The target is an NAD-dependent epimerase/dehydratase family protein: MYGELTKGYFDETTPIVKQHQEVYVDIKSKSEQILNEYIKKGLDVIILRPGAICAEENSYWGDRQVNRMLKTDIVDWVHPEDLVPWIHADNLAEIIYLVLSKGVCNQVYNAIDGNFPEEEFRVRLVNTLGKKLRVPNRLIERPIYSNTKIKELGYQPIKTFNQTVSNLEALVVSQL

The starting binder is a nanobody, numbered sequentially along its chain: EVQLVESGGGLVQAGGSLRLSCVASGITLGYLEHAWYRQPPGNERDWVATIQGRVIEYADSVKGRFTVSRDNAKNTLYLQMNSLEPEDTATYYCWDQLRSIWGQGTLVTVSS

Predicted starting complex, target first:
């Protein structure tokens, strides 16, 4: 979403990098630019910027991470000191409902539950699987995304991080 | 056992100050995300402030009046409340985001 992210604090006023090397982030930035042009023409739009969307099924950050880990002896794409701007898919649905009822048109909302350490997330999954962790040789990524704008609307999650990771750990155990 | 225990609430006149404490046991506050919420009588629980690492954020209704701090040596989160208004009357709760744990709350009453 925010282009060449390194470390920092990111709220909805943080500029989106207009050009950058990653195609995925570039496509997301261009999509928002197109919507902004239609806003100028009178279209009422609310933009949600989700974090890493996690669920126990059909999720890149959930069950697909477990499946990827099962296919290897060594996990080398997870840095334990990273933060992930995380959200459960069901909580994202709650935010969609909330902003449709209480949101302000032509506004952007970060849709995250929080910024969670990988040590409490995917490293737990690696350990439960009995896989070896090889820490990537790169800088630590600790962006802090703000969700205070949706909190001000009264957002309350229906799924918790701890319960979701526990559910994924149960999936891991069932594959052993 | 993981617990968050709030204290420091009480009756105060409008314009006054209080400092709330949230003592954590069974966990280390550290750099993890923690928050203060409040529940006015007969109303929903409202977000007040969040701290994660060195980043601190406040609800618009309390900016400039409330200050969050954390003493890691005492494993305690603080909420300094200044220039209190009757609208600040609520039960104040400490929240641990990682484990989704609430404290039992401490009542603050601001009289006009």
């Amino acid at each position: 979403m925010y282009g060449e992210l390194t470390k920092g604090y990111f709220d909805e006023t943080t500029p989106i990098v207009k050009q950058h090397q990653e195609v995925y982030v570039d496509i997301k930035s261009k999509s928002e630019q197109i919507l902004n042009e239609y806003i100028k023409k009178g279209l009422d739009v609310i933009i949600l910027r989700p974090g890493a969307i996690c669920a126990e099924e059909n999720s890149y950050w959930g069950d697909r991470q477990v499946n990827r880990m099962l296919k290897t002896d060594i996990v080398d794409w997870v840095h334990p000191e990273d933060l992930v701007p995380w959200i459960h898919a069901d909580n994202l649905a709650e935010i969609i409902y909330l902003v449709l009822s209480k949101g302000v048109c032509n506004q952007v909302y970060n849709a995250i539950d929080g910024n969670f350490p990988e040590e409490e997330f995917r490293v737990r999954l690696v350990n439960t699987l009995g896989k070896k962790l090889r820490v990537p040789n790169r800088l630590i990524e600790r962006p802090i995304y703000s969700n205070t704008k949706i909190k001000e609307l009264g957002y309350q999650p229906i799924k918790t991080f701890n319960q979701t990771v526990s559910n994924l750990e149960a999936l891991v155990v069932s594959q052993l | 056992e993981v617990q968050l225990v709030e204290s420091g609430g009480g009756l105060v006149q409008a314009g006054g100050s209080l400092r709330l404490s949230c003592v954590a046991s069974g966990i280390t506050l550290g750099y993890l995300e923690h928050a203060w919420y409040r529940q006015p009588p007969g109303n929903e629980r409202d977000w007040v402030a969040t701290i994660q690492g060195r980043v601190i954020e406040y609800a618009d209704s309390v900016k400039g009046r409330f200050t969050v701090s954390r003493d890691n040596a005492k494993n305690t989160l603080y909420l300094q409340m200044n220039s209190l208004e009757p609208e600040d009357t609520a039960t104040y709760y400490c929240w641990d985001q990682l484990r989704s744990i609430w404290g039992q709350g401490t009542l603050v009453t601001v009289s006009s």

Every structure and binding outcome here is computed rather than measured.

## Variant 1: L98N+R99H

Judged against the starting design, the L98N+R99H variant's predicted hold on the target is far looser. In CDR3, Leu98 rests against the target's Phe116, Glu120 and Phe161, while Arg99 only grazes its Asn162. The variant cannot be placed reliably. Polar asparagine probably suits the aromatic patch poorly, although neither replacement is tested alone.

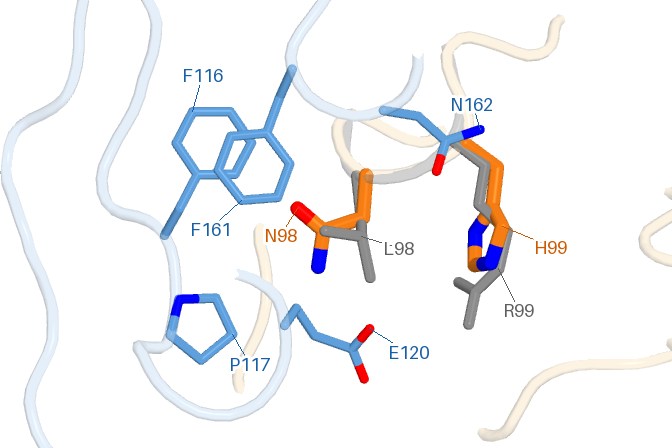
L98N+R99H laid onto the earlier pose, with old side chains gray, new ones orange, and target residues, including Phe116, Phe161 and Asn162, blue. Only one of the repeated predictions is pictured each time, with dashes for its possible hydrogen bonds; the description keeps to bonds found in a majority of the models.

## Variant 2: S100D

With S100D, binding is expected to decrease. Aspartate, like serine, lies against the target's Thr160, but elsewhere the salt bridge from binder Glu33 to target Lys151 disappears, as does the packing of binder Glu57 against target Thr148. The added charge in CDR3 may shift how the binder sits.

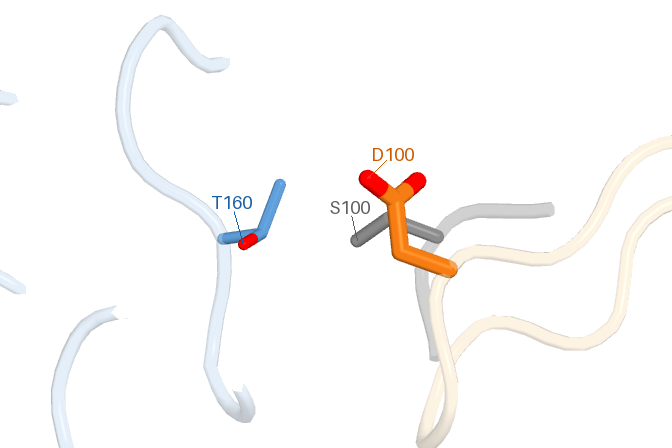
S100D beside target Thr160.

## Variant 3: Q97N+L98F

Q97N+L98F is predicted to leave the binder less able to bind. Asn97 keeps glutamine's contacts, while Phe98 adds packing against the target's Pro117 and a backbone hydrogen bond to its Asn162. These extra contacts do not explain the decline.

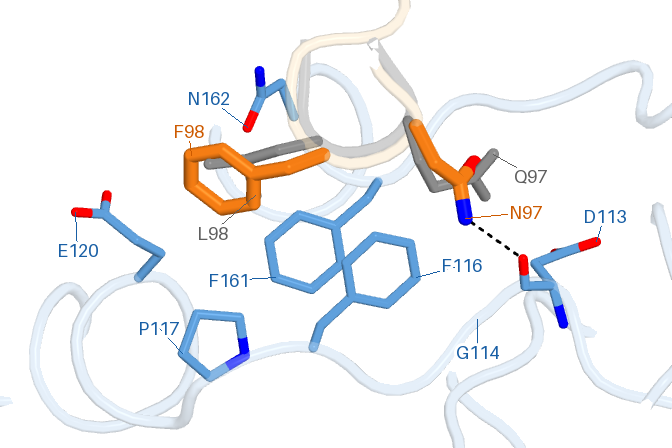
Q97N+L98F with target Asp113, Phe116, Pro117, Phe161 and Asn162.

## Variant 4: E33P+L98F

The modelled hold of E33P+L98F is far looser than that of the working design, still the starting sequence. No dependable bound arrangement emerges. Proline cannot form the salt bridge from CDR1 to the target's Lys151 and also restricts the backbone, though Phe98 may share the blame.

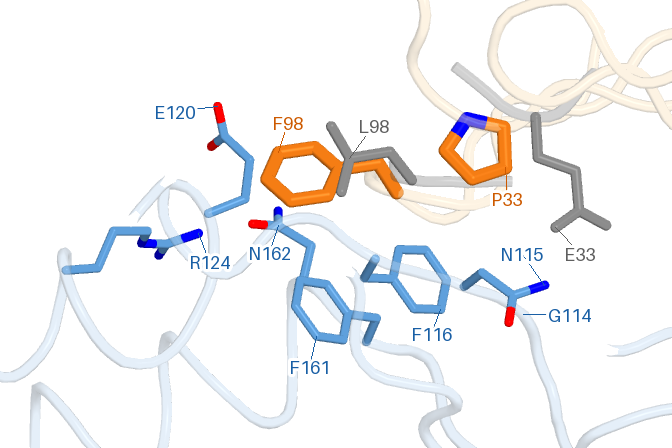
E33P+L98F with target Asn115, Phe116, Glu120 and Phe161.

## Variant 5: E57I

With E57I, binding is expected to fall sharply. Glu57 in CDR2 hydrogen-bonds to the target's Tyr9 and Ser146 and packs against its Tyr9 and Thr148. The variant's placement is uncertain, plausibly because isoleucine's side chain offers these hydroxyl groups no partner.

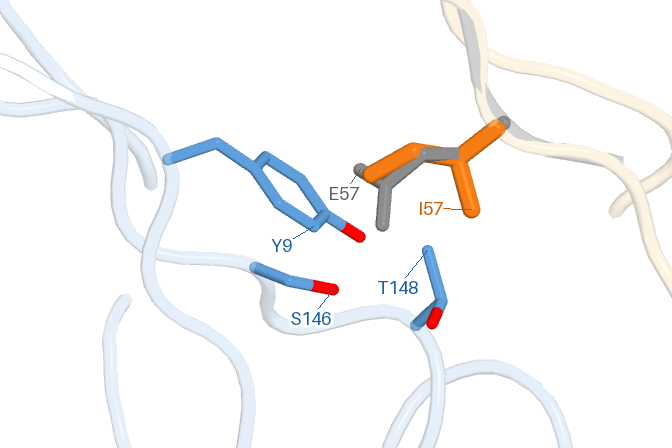
E57I laid onto the earlier pose, beside target Tyr9, Ser146 and Thr148.

## Variant 6: L98Y

L98Y is predicted to leave the binder much less able to bind. Leucine's fit against the target's Phe116, Glu120 and Phe161 gives way to an unresolved binding mode. This single replacement suggests that a large ring with a polar tip suits the patch badly.

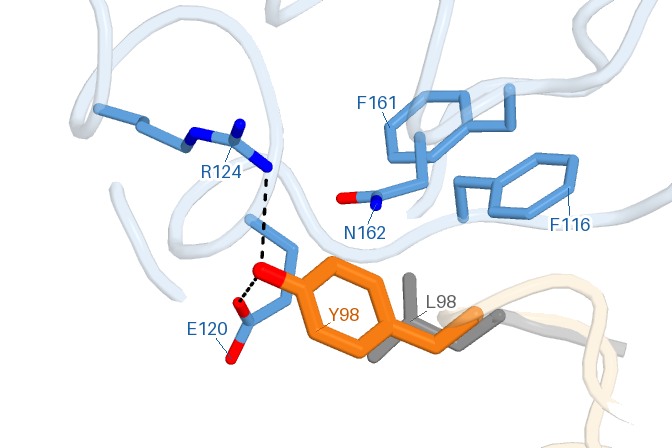
L98Y with target Phe116, Glu120, Arg124 and Phe161.

## Variant 7: Q97N

Q97N alone has a firmer predicted hold and becomes the working design. The shorter amide keeps the hydrogen bond to the target's Asp113 backbone and the packing against its Phe116, while binder Val55 loses touch with target Ile144. The contacts leave the gain unexplained, but the result implicates L98F in variant 3's decline.

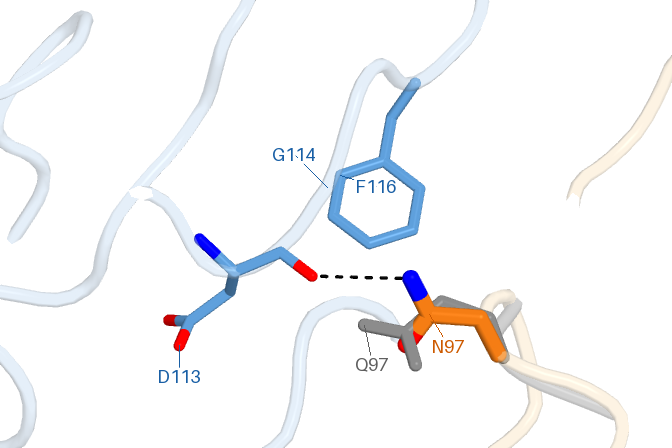
Q97N beside target Asp113, Gly114 and Phe116.

## Variant 8: V55Y+L98F

With V55Y+L98F, binding is expected to decrease relative to the new working design. Tyr55 in CDR2 reaches the target's Ile144 as well as Tyr9, and Phe98 again reaches its Pro117. Binder Gln52, however, loses its hydrogen bond to the target's Asn115 backbone. The added bulk may displace neighboring contacts.

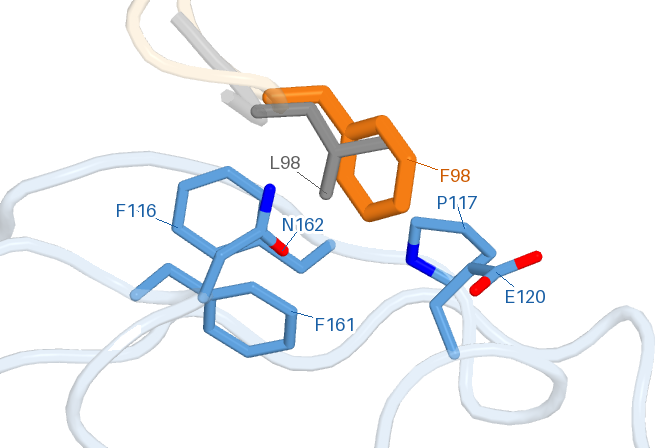
L98F with target Phe116, Pro117, Glu120 and Phe161.

## Variant 9: E57L+N97Q

E57L+N97Q is predicted to leave the binder far less able to bind, with no trustworthy placement. Leucine cannot make Glu57's hydrogen bonds, now to the target's Tyr9, Ser146 and Thr148, and N97Q undoes a favorable replacement. Together with E57I, this suggests that position 57 needs a polar side chain.

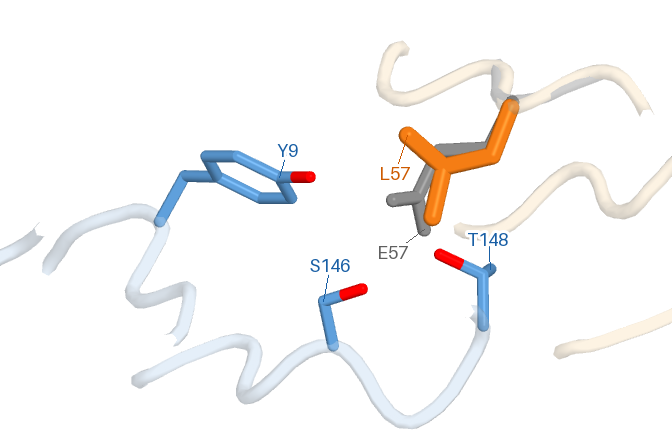
E57L laid onto the earlier pose, beside target Tyr9, Ser146 and Thr148.

## Variant 10: A59G+L98Y

Judged against the working design, the computed hold of A59G+L98Y is far looser. Gly59 in CDR2, like alanine, only brushes the target's Glu152. Tyr98 trades leucine's partners for target Pro117, and binder Gln52 loses a hydrogen bond to target Asn115. Given variant 6, tyrosine is the likelier cause.

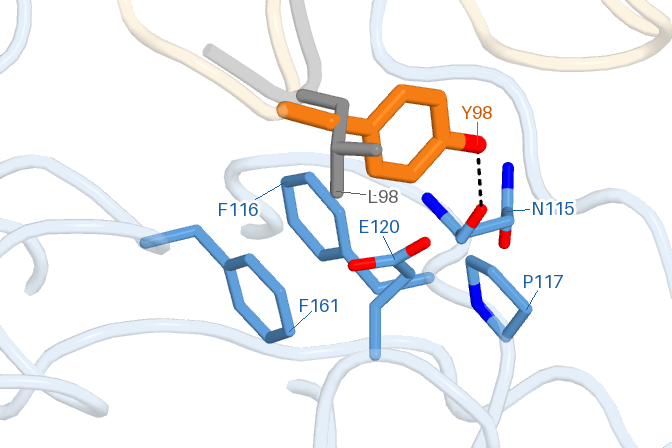
L98Y with target Asn115, Phe116, Pro117 and Phe161.

## Variant 11: Y31R+A59S

With Y31R+A59S, binding is expected to increase, and both replacements are carried forward. In CDR1, Arg31 gives up tyrosine's packing against the target's Leu83 and approaches its Arg142, a normally repulsive pairing. Ser59 adds a hydroxyl but scarcely meets target Glu152. These contacts do not account for the improvement.

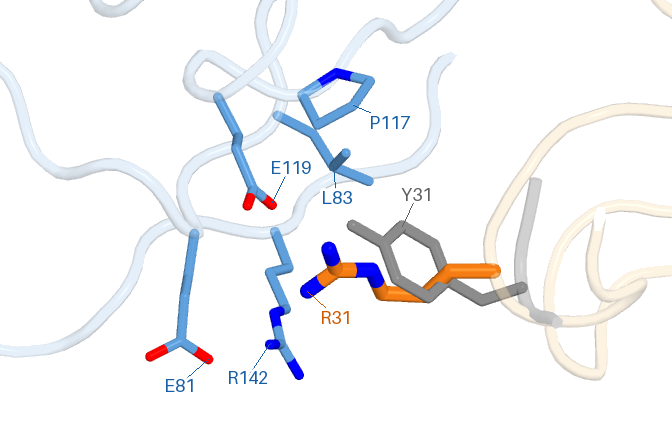
Y31R with target Glu81, Leu83, Glu119 and Arg142.

## Variant 12: S59I+N97Q

S59I+N97Q is predicted to leave the binder much less able to bind. Ile59 presses against the target's Glu152, Gln97 keeps asparagine's contacts, and binder Glu57 stops packing against target Thr148. A branched hydrophobic group beside a carboxylate may compound the cost of restoring glutamine.

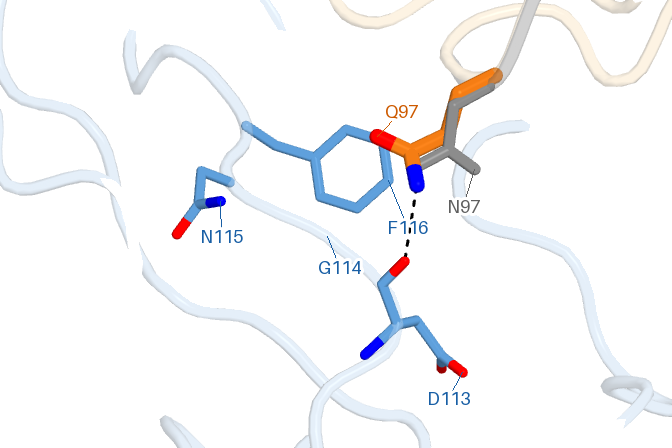
N97Q with target Asp113, Gly114, Asn115 and Phe116.

## Variant 13: G53F+S59A

The predicted hold of G53F+S59A is about as firm as that of the working design, which stays unchanged. Gly53 in CDR2 has no lasting partner, whereas Phe53 lies against the target's Leu83 and Arg142. CDR3 also gains contacts with target Asn162, and Ala59 only skims target Glu152. The replacements may offset each other, or both may matter little.

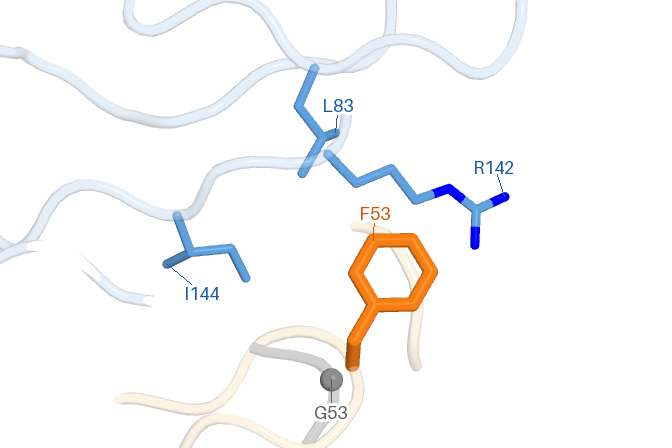
G53F with target Leu83, Arg142 and Ile144.

## Variant 14: G53F+R54G

With G53F+R54G, binding is expected to increase, and both replacements join the working design. Phe53 now covers the target's Leu83 and Ile144, natural hydrophobic partners for a ring. Binder Gln52 gains packing against target Tyr9 but loses its bond to the target's Asn115 backbone. Neither Arg54 nor Gly54 engages the target consistently, but glycine may help the loop seat the ring.

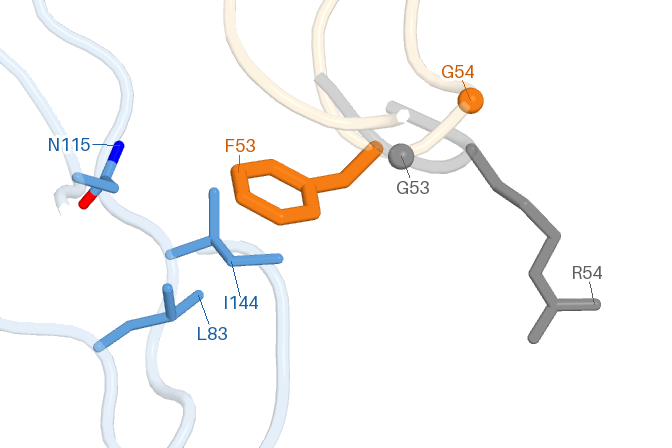
G53F+R54G with target Leu83, Asn115 and Ile144.

## Variant 15: S59Y+W95R

S59Y+W95R is predicted to leave the binder far less able to bind. Ser59 by now hydrogen-bonds to the target's Glu152, whereas tyrosine merely leans on it. In CDR3, Trp95 grazes target Lys151, but arginine finds no stable partner, and the salt bridge from binder Glu33 to that lysine is lost. The new positive charge may disturb this pair, though its effect is not isolated.

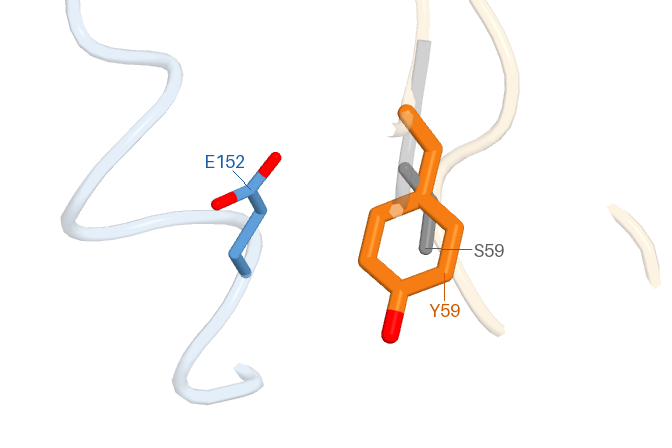
S59Y beside target Glu152.

## What the target wants

The best design is variant 14, which carries Y31R+G53F+R54G+A59S+Q97N and is predicted to bind far better than the start, with a confidently modelled interface: EVQLVESGGGLVQAGGSLRLSCVASGITLGRLEHAWYRQPPGNERDWVATIQFGVIEYSDSVKGRFTVSRDNAKNTLYLQMNSLEPEDTATYYCWDNLRSIWGQGTLVTVSS

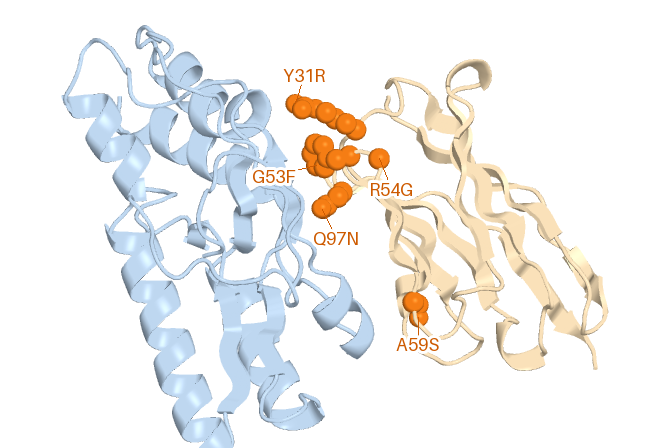
The final complex, with the target pale blue, the binder pale orange, and side chains that differ from the start as orange spheres.

The predictions favor a binder with polar anchors: Glu57 among the hydroxyls of target Tyr9, Ser146 and Thr148, Glu33 opposite target Lys151, and the short amide of Asn97 at the target's Asp113 backbone. Hydrophobic packing comes from Leu98 against target Phe116 and Phe161, and from framework Trp47, never varied, across the target helix bearing Lys151. Phe53 with Gly54, and Arg31 with a small, polar Ser59, are favored as pairs.

The predictions disfavor aromatic rings at binder position 98, aliphatic side chains at 57 and aspartate at 100. Asn98, Pro33, Arg95 and bulky residues at 59 also look best avoided, although each appears only alongside another replacement.